# Side-chain changes in a minibinder against MJ0572

The target was the uncharacterized protein MJ0572 from Methanocaldococcus jannaschii.

Target sequence: MDENIKKAEYYYKKGVEVGNKGDVEKALEYFNKAIELNPFYRDAWFNKALALRILGRYEEARECFFRGLAVEKHLTHKKYNSDDEK

Starting binder sequence: MTLSELKKELEKKLKKAKKESENRVGIPDQTELFDAFAEYVMENKVSWSYISDLADVIGNVIEQ

Folding the sequences together gives this model.
Amino acid sequence: MDENIKKAEYYYKKGVEVGNKGDVEKALEYFNKAIELNPFYRDAWFNKALALRILGRYEEARECFFRGLAVEKHLTHKKYNSDDEK
Amino acid sequence: MTLSELKKELEKKLKKAKKESENRVGIPDQTELFDAFAEYVMENKVSWSYISDLADVIGNVIEQ
Repeated sequence: MDENIKKAEYYYKKGVEVGNKGDVEKALEYFNKAIELNPFYRDAWFNKALALRILGRYEEARECFFRGLAVEKHLTHKKYNSDDEK
Repeated sequence: MTLSELKKELEKKLKKAKKESENRVGIPDQTELFDAFAEYVMENKVSWSYISDLADVIGNVIEQ
């Protein structure tokens, strides 16, 4: 597993943890770090969108959501299989 | 509420929102779908670990 992908998963899980505890601003920081390390981290994009929505940053939230959808399309058009095999 | 029950409820809300946007602008309005999703998630105070699973429902609804 790529070291950056592994670090991105760590930050994503930290973001989920603090988000569940109600610290939405800290969750956003963690999701941002996850995305910096893995811009294709669909889960981090979607959770970032929720964090931004809760914080009242509606336009940013929508943009993050669309970025997560774009990542999903990239992965589901056979690119997902290519990454594992190629 | 179980994740499965949450997904079923969310799917119904999103399909309704999708149809309403199609009637209005002729194509699904993804902004409205995200807004409906976010409102549902916030109202039900779902675990942040469920967000990506619930977001999959949006992608499925968009793709029909």

All structures and outcomes here were predicted by computer, not measured.

## Round 1: Q30→V and S52→W

With Q30→V and S52→W, the modelled interface deteriorated. In the binder's second helix, residue 30 shifted from target F66 to F65. In the third, tryptophan kept serine's hydrogen bond to target D43 and also pressed against target R42, which lost its salt bridge to binder D56. The bulky ring may have disturbed that pair, though either change could have been responsible. The starting design remained the current lead.

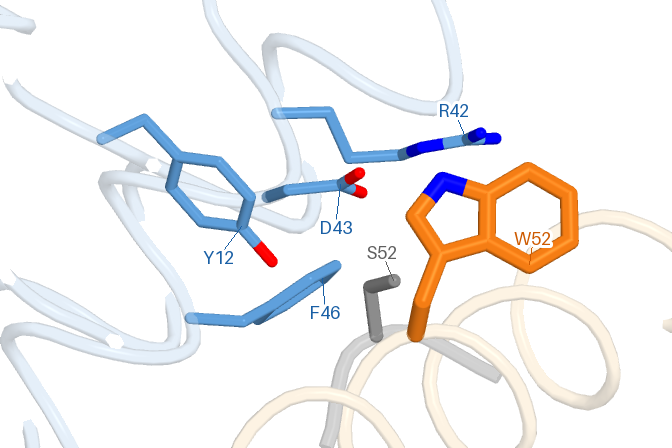
S52→W, with the old side chain in gray, the new one in orange, and target Y12, R42, D43 and F46 in blue. Each close-up shows one of several predicted models, with close polar atoms joined by dashes; the text follows the consensus of the predictions, so the two can differ.

## Round 2: F34→V and D56→Y

Pairing F34→V with D56→Y probably made the modelled interface worse, and neither was kept. Binder F34 had nestled among target A49, R53, A61, R62 and F65, whereas valine reached only F65 and F66, perhaps too small to fill the site. Tyrosine replaced aspartate's salt bridge to target R42 with a hydrogen bond.

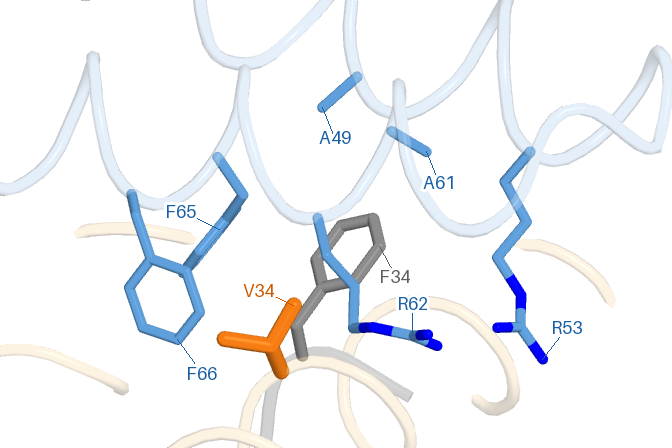
F34→V among target A49, R53, A61, R62, F65 and F66.

## Round 3: A38→V and G59→K

A38→V and G59→K left the modelled interface essentially unchanged, so the current lead stood. Valine added target L50 to alanine's contact with R53, while the lysine in helix 3 only grazed the target. Binder T31 and F34 both lost touch with target R62, possibly offsetting any gain.

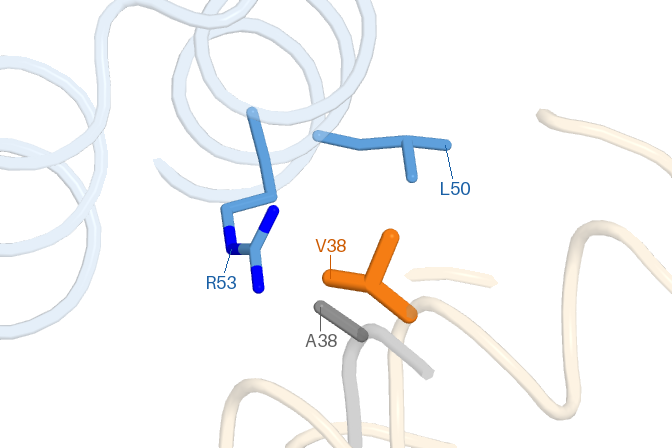
A38→V beside target L50 and R53.

## Round 4: S47→Y and W48→Q

The modelled interface deteriorated with S47→Y and W48→Q, and both were dropped. Binder W48, early in helix 3, had occupied a largely hydrophobic pocket that included target V16, V24, F31, L50 and I54, and hydrogen-bonded to the backbone of G19. The smaller, polar glutamine merely skimmed this site. In the preceding loop, tyrosine gave up serine's hydrogen bond to target N20, so both changes may have contributed.

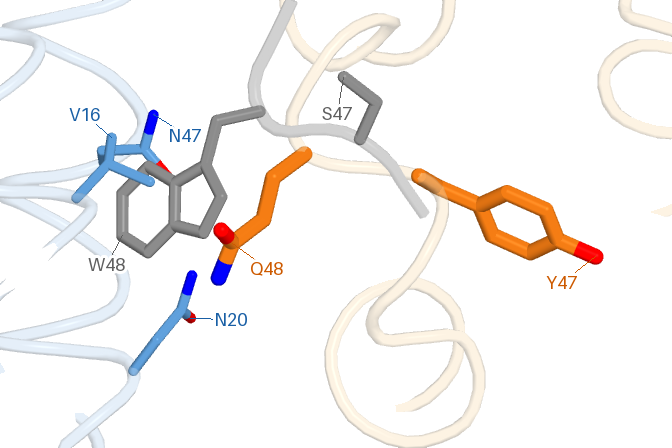
W48→Q and S47→Y near target V16, N20 and N47, with the old binder overlaid on the new pose.

## Round 5: A38→E and M42→K

A38→E and M42→K, both in helix 2, worsened the modelled interface and were discarded. Glutamate lay against target L50 and R53 without forming a salt bridge, and lysine lost methionine's contact with target I54. Charged groups are costly to shield from water, so they were plausibly a poor match for this leucine and isoleucine surface.

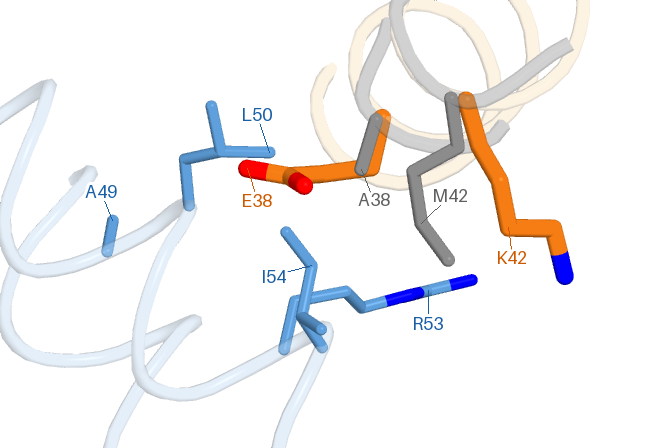
A38→E and M42→K with target A49, L50, R53 and I54.

## Round 6: A38→M

A38→M alone improved the modelled interface and entered the current lead. Where alanine had touched only target R53, methionine stretched across A49, L50 and R53. Nearby, binder F34 exchanged target A49 for F66, and binder F37 met target F65. A long, flexible, nonpolar side chain apparently filled space that alanine had left open.

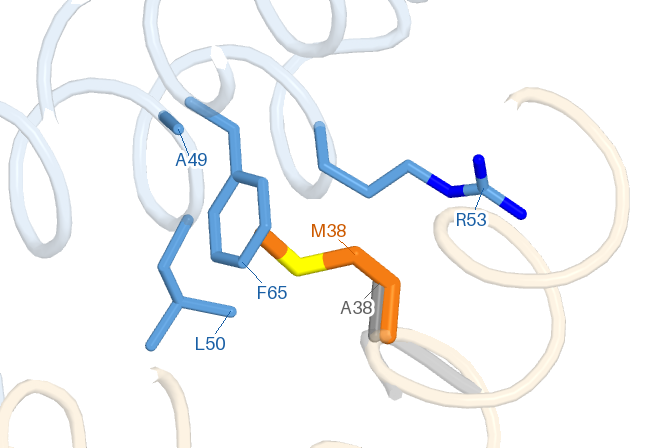
A38→M with target A49, L50, R53 and F65.

## Round 7: A55→F

After A55→F the modelled interface deteriorated, so alanine stayed. This helix 3 position touched target F46 and F65 both before and after. Salt bridges appeared elsewhere, but binder F34 lost target F66, binder F37 lost target F65, and binder S52 lost its hydrogen bond to target D43. The ring was probably too large for a spot that was already snug.

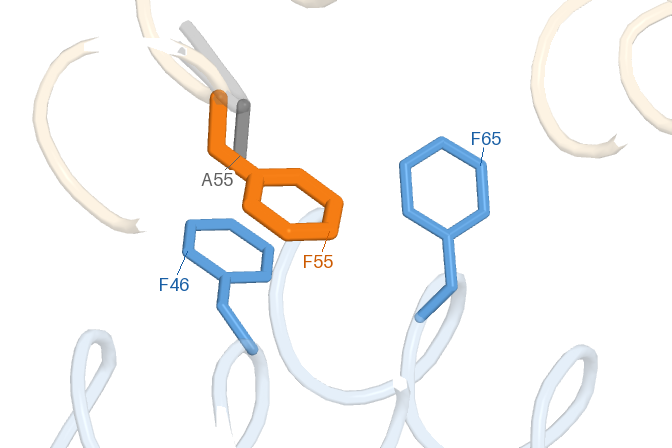
A55→F facing target F46 and F65.

## Round 8: F34→K and W48→V

F34→K together with W48→V caused a large deterioration in the modelled interface, and the pair was rejected. The binder could no longer be placed reliably on the target, so its new contacts could not be read. The likely cause was the removal of large aromatic side chains from two separate, mostly nonpolar sites at once.

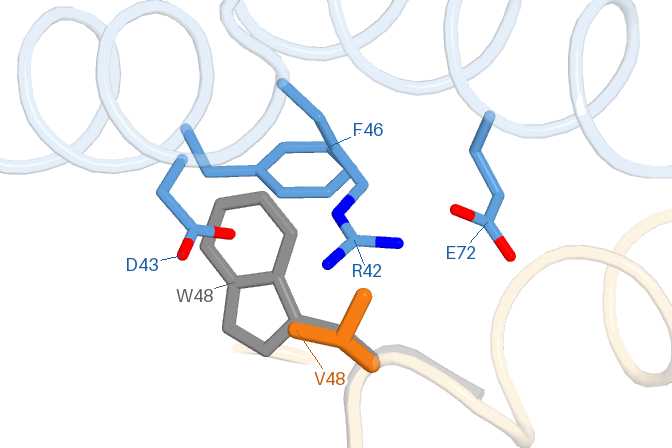
W48→V with target R42, D43, F46 and E72, the old binder superimposed on the new pose.

## Round 9: V41→M and W48→N

The modelled interface deteriorated sharply under V41→M and W48→N, leaving the current lead in place. Of the target residues that had surrounded the tryptophan, asparagine retained only V16 and N47. Binder V41 had just brushed target L50, and methionine found no lasting partner. The vacated tryptophan pocket seemed the likelier cause, although the changes were not separated.

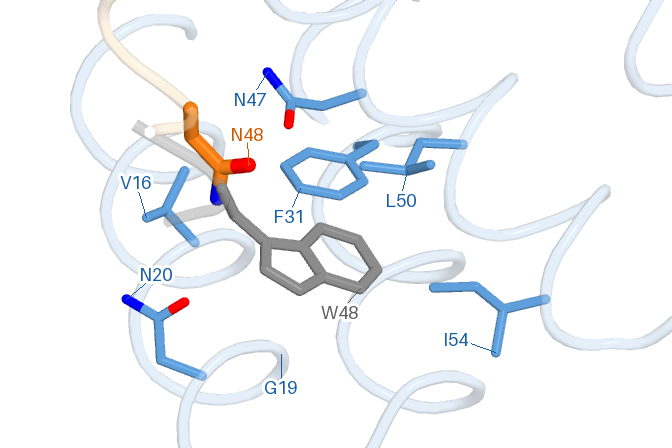
W48→N among target V16, G19, N20, F31, N47, L50 and I54.

## Round 10: F34→W and D56→S

F34→W and D56→S gave a poorer modelled interface and were set aside. Tryptophan occupied much the same site as phenylalanine, trading target F66 for A49, while binder T31, F37 and M38 each lost contact with a neighbouring part of the target. Serine offered target R42 a hydrogen bond in place of a salt bridge. Crowding, the missing charge or both could have mattered.

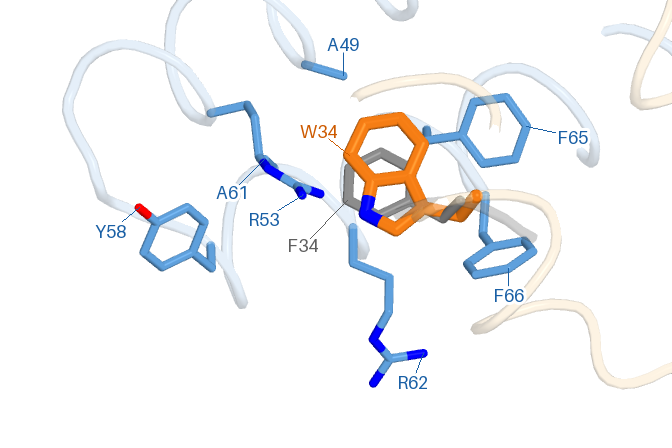
F34→W among target A49, R53, Y58, A61, R62, F65 and F66.

## Round 11: M38→I

With M38→I the modelled interface held about level, and methionine was retained. Isoleucine kept target L50 and R53 but lost A49, and the salt bridge to target R53 passed from binder D35 to E39. The position seemed to accept more than one sizeable hydrophobic shape.

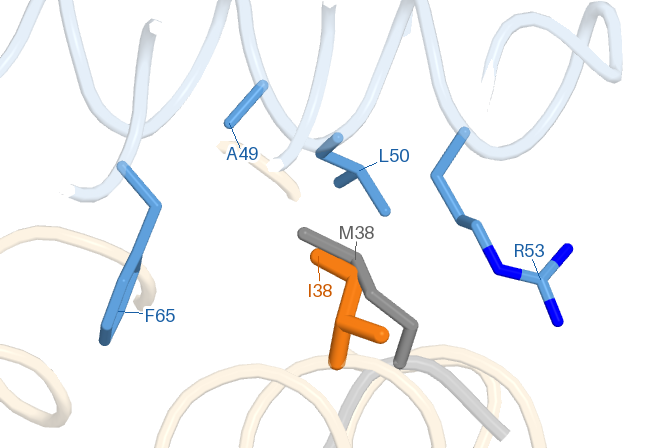
M38→I beside target A49, L50, R53 and F65.

## Round 12: M42→L

M42→L improved the modelled interface slightly and was carried forward. Leucine preserved methionine's contact with target I54 and added L50. Its branched, nonpolar tip may have fitted this hydrophobic patch a little more closely, whereas the lysine of round 5 had not engaged it.

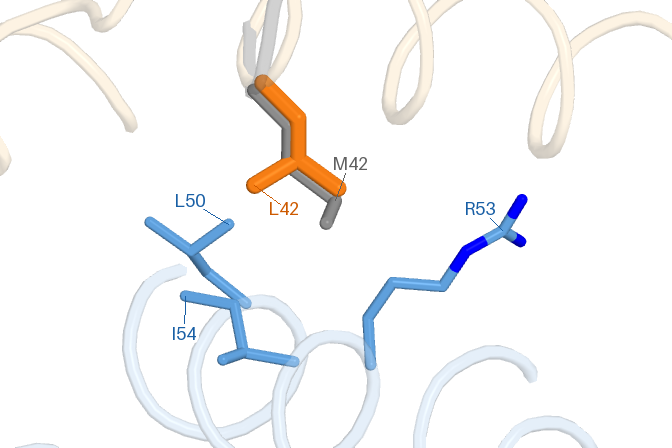
M42→L next to target L50, R53 and I54.

## Round 13: T31→N and S52→P

A slight improvement in the modelled interface followed T31→N and S52→P, and both joined the current lead. Asparagine stayed against target R62, as threonine had, and added a hydrogen bond. Proline still touched target D43 but gave up serine's hydrogen bond, while binder W48 settled against target N47. The gain could have come from the new hydrogen bond or from proline adjusting the early part of helix 3.

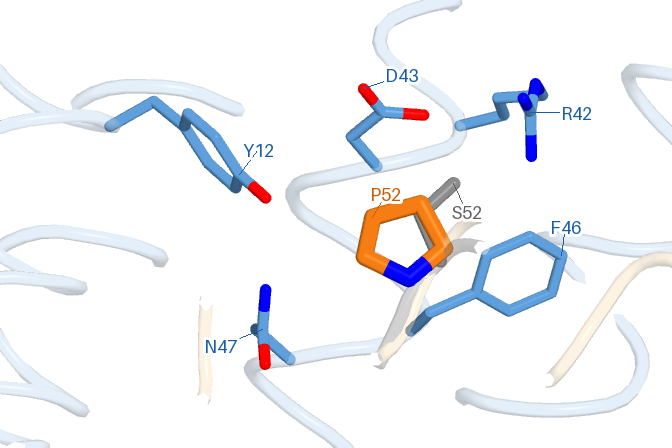
S52→P with target Y12, R42, D43, F46 and N47.

## Round 14: P28→T and Q30→P

P28→T and Q30→P made no clear difference to the modelled interface, and the pair was not adopted. Binder loop residue 28 had no persistent target contact in either form, and proline at 30 rested on target F66 as glutamine had. A new salt bridge between binder D56 and target K73 brought no evident net benefit.

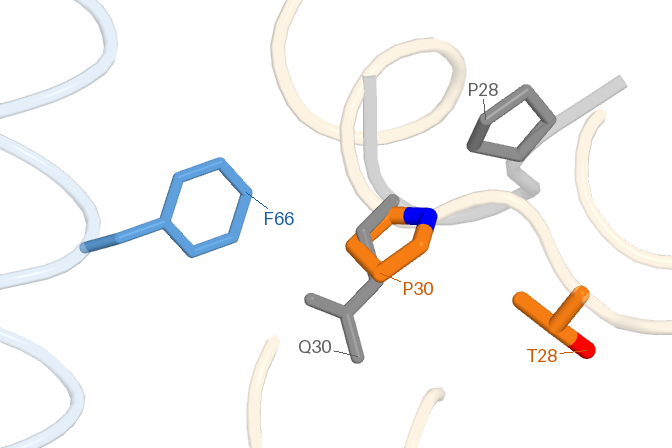
Q30→P and P28→T, shown with target F66.

## Round 15: F34→V and P52→V

Combining F34→V and P52→V made the modelled interface far worse, so neither survived. Valine at 34 lost target A61, while valine at 52 still met target D43. Elsewhere, the hydrogen bonds from binder N31 to target R62 and from binder S47 to target N20 disappeared, and binder W48 lost target V16. These scattered losses suggested that the binder had shifted, though neither change could be blamed alone.

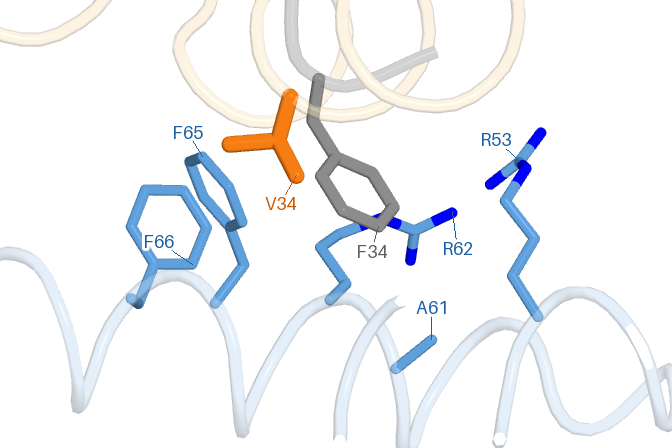
F34→V with target R53, A61, R62, F65 and F66.

## Round 16: Q30→P and I58→V

The modelled interface improved with Q30→P and I58→V, and this design became the current lead. Residue 30 remained on target F66 and residue 58 on target F65. Target R53 gained a contact with binder L42 and lost its salt bridge to binder D35. The contacts did not readily explain the gain. Round 14 hinted that Q30→P was not sufficient, but it had been paired there with a different change.

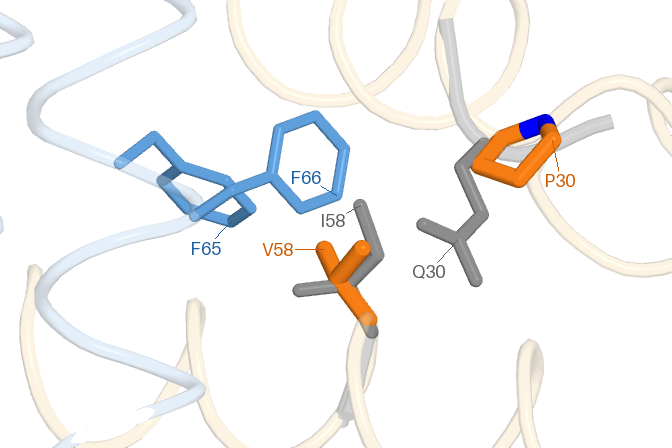
I58→V and Q30→P beside target F65 and F66.

## Round 17: A17→V

A17→V left the modelled interface much as it was and was not kept. Neither alanine nor valine at this helix 1 position made sustained contact with the target, which probably explained the lack of effect.

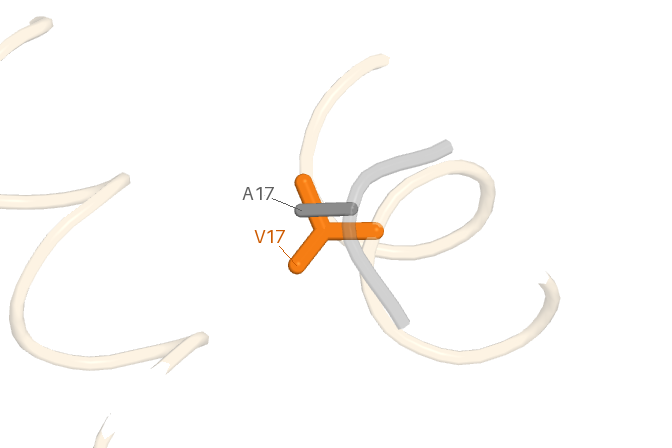
A17→V, with no target residue near enough to be drawn.

## The final design and what the predictions favored

The best design overall came from round 16 and carried Q30→P, T31→N, A38→M, M42→L, S52→P and I58→V. Its modelled interface was greatly improved over the start and was predicted with confidence.

Final binder sequence: MTLSELKKELEKKLKKAKKESENRVGIPDPNELFDAFMEYVLENKVSWSYIPDLADVVGNVIEQ

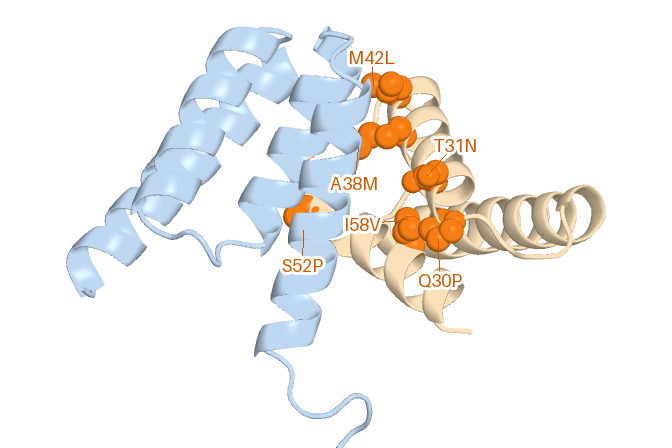
The final complex, with the target in pale blue, the binder in pale orange, and side chains that differ from the start as orange spheres.

The predictions favored a mostly hydrophobic face on binder helices 2 and 3, built around two aromatic residues. Binder W48 filled the pocket lined by target V16, V24, F31, L50 and I54 and hydrogen-bonded to the G19 backbone. Binder F34 sat among target A61, R62, F65 and F66. Every design that replaced either fared worse, or probably so, although each also carried a second change.

Between these anchors, the target patch of A49, L50, R53 and I54 was best served by sizeable nonpolar side chains: methionine or isoleucine at binder position 38, and leucine at 42. Single changes supported those preferences, as well as that for alanine over phenylalanine at 55. Binder P30, N31, P52 and V58 were favored only as members of pairs. The hydrogen bond from binder S47 to target N20 and the salt bridge from binder D56 to target R42 persisted, but their worth was never isolated.

The predictions argued against shrinking either aromatic anchor or making it polar, placing charges at 38 and 42 together, and adding bulk at 55. Extra salt bridges did not reliably help, and the modelled interface gained most clearly when a nonpolar side chain suited the space available.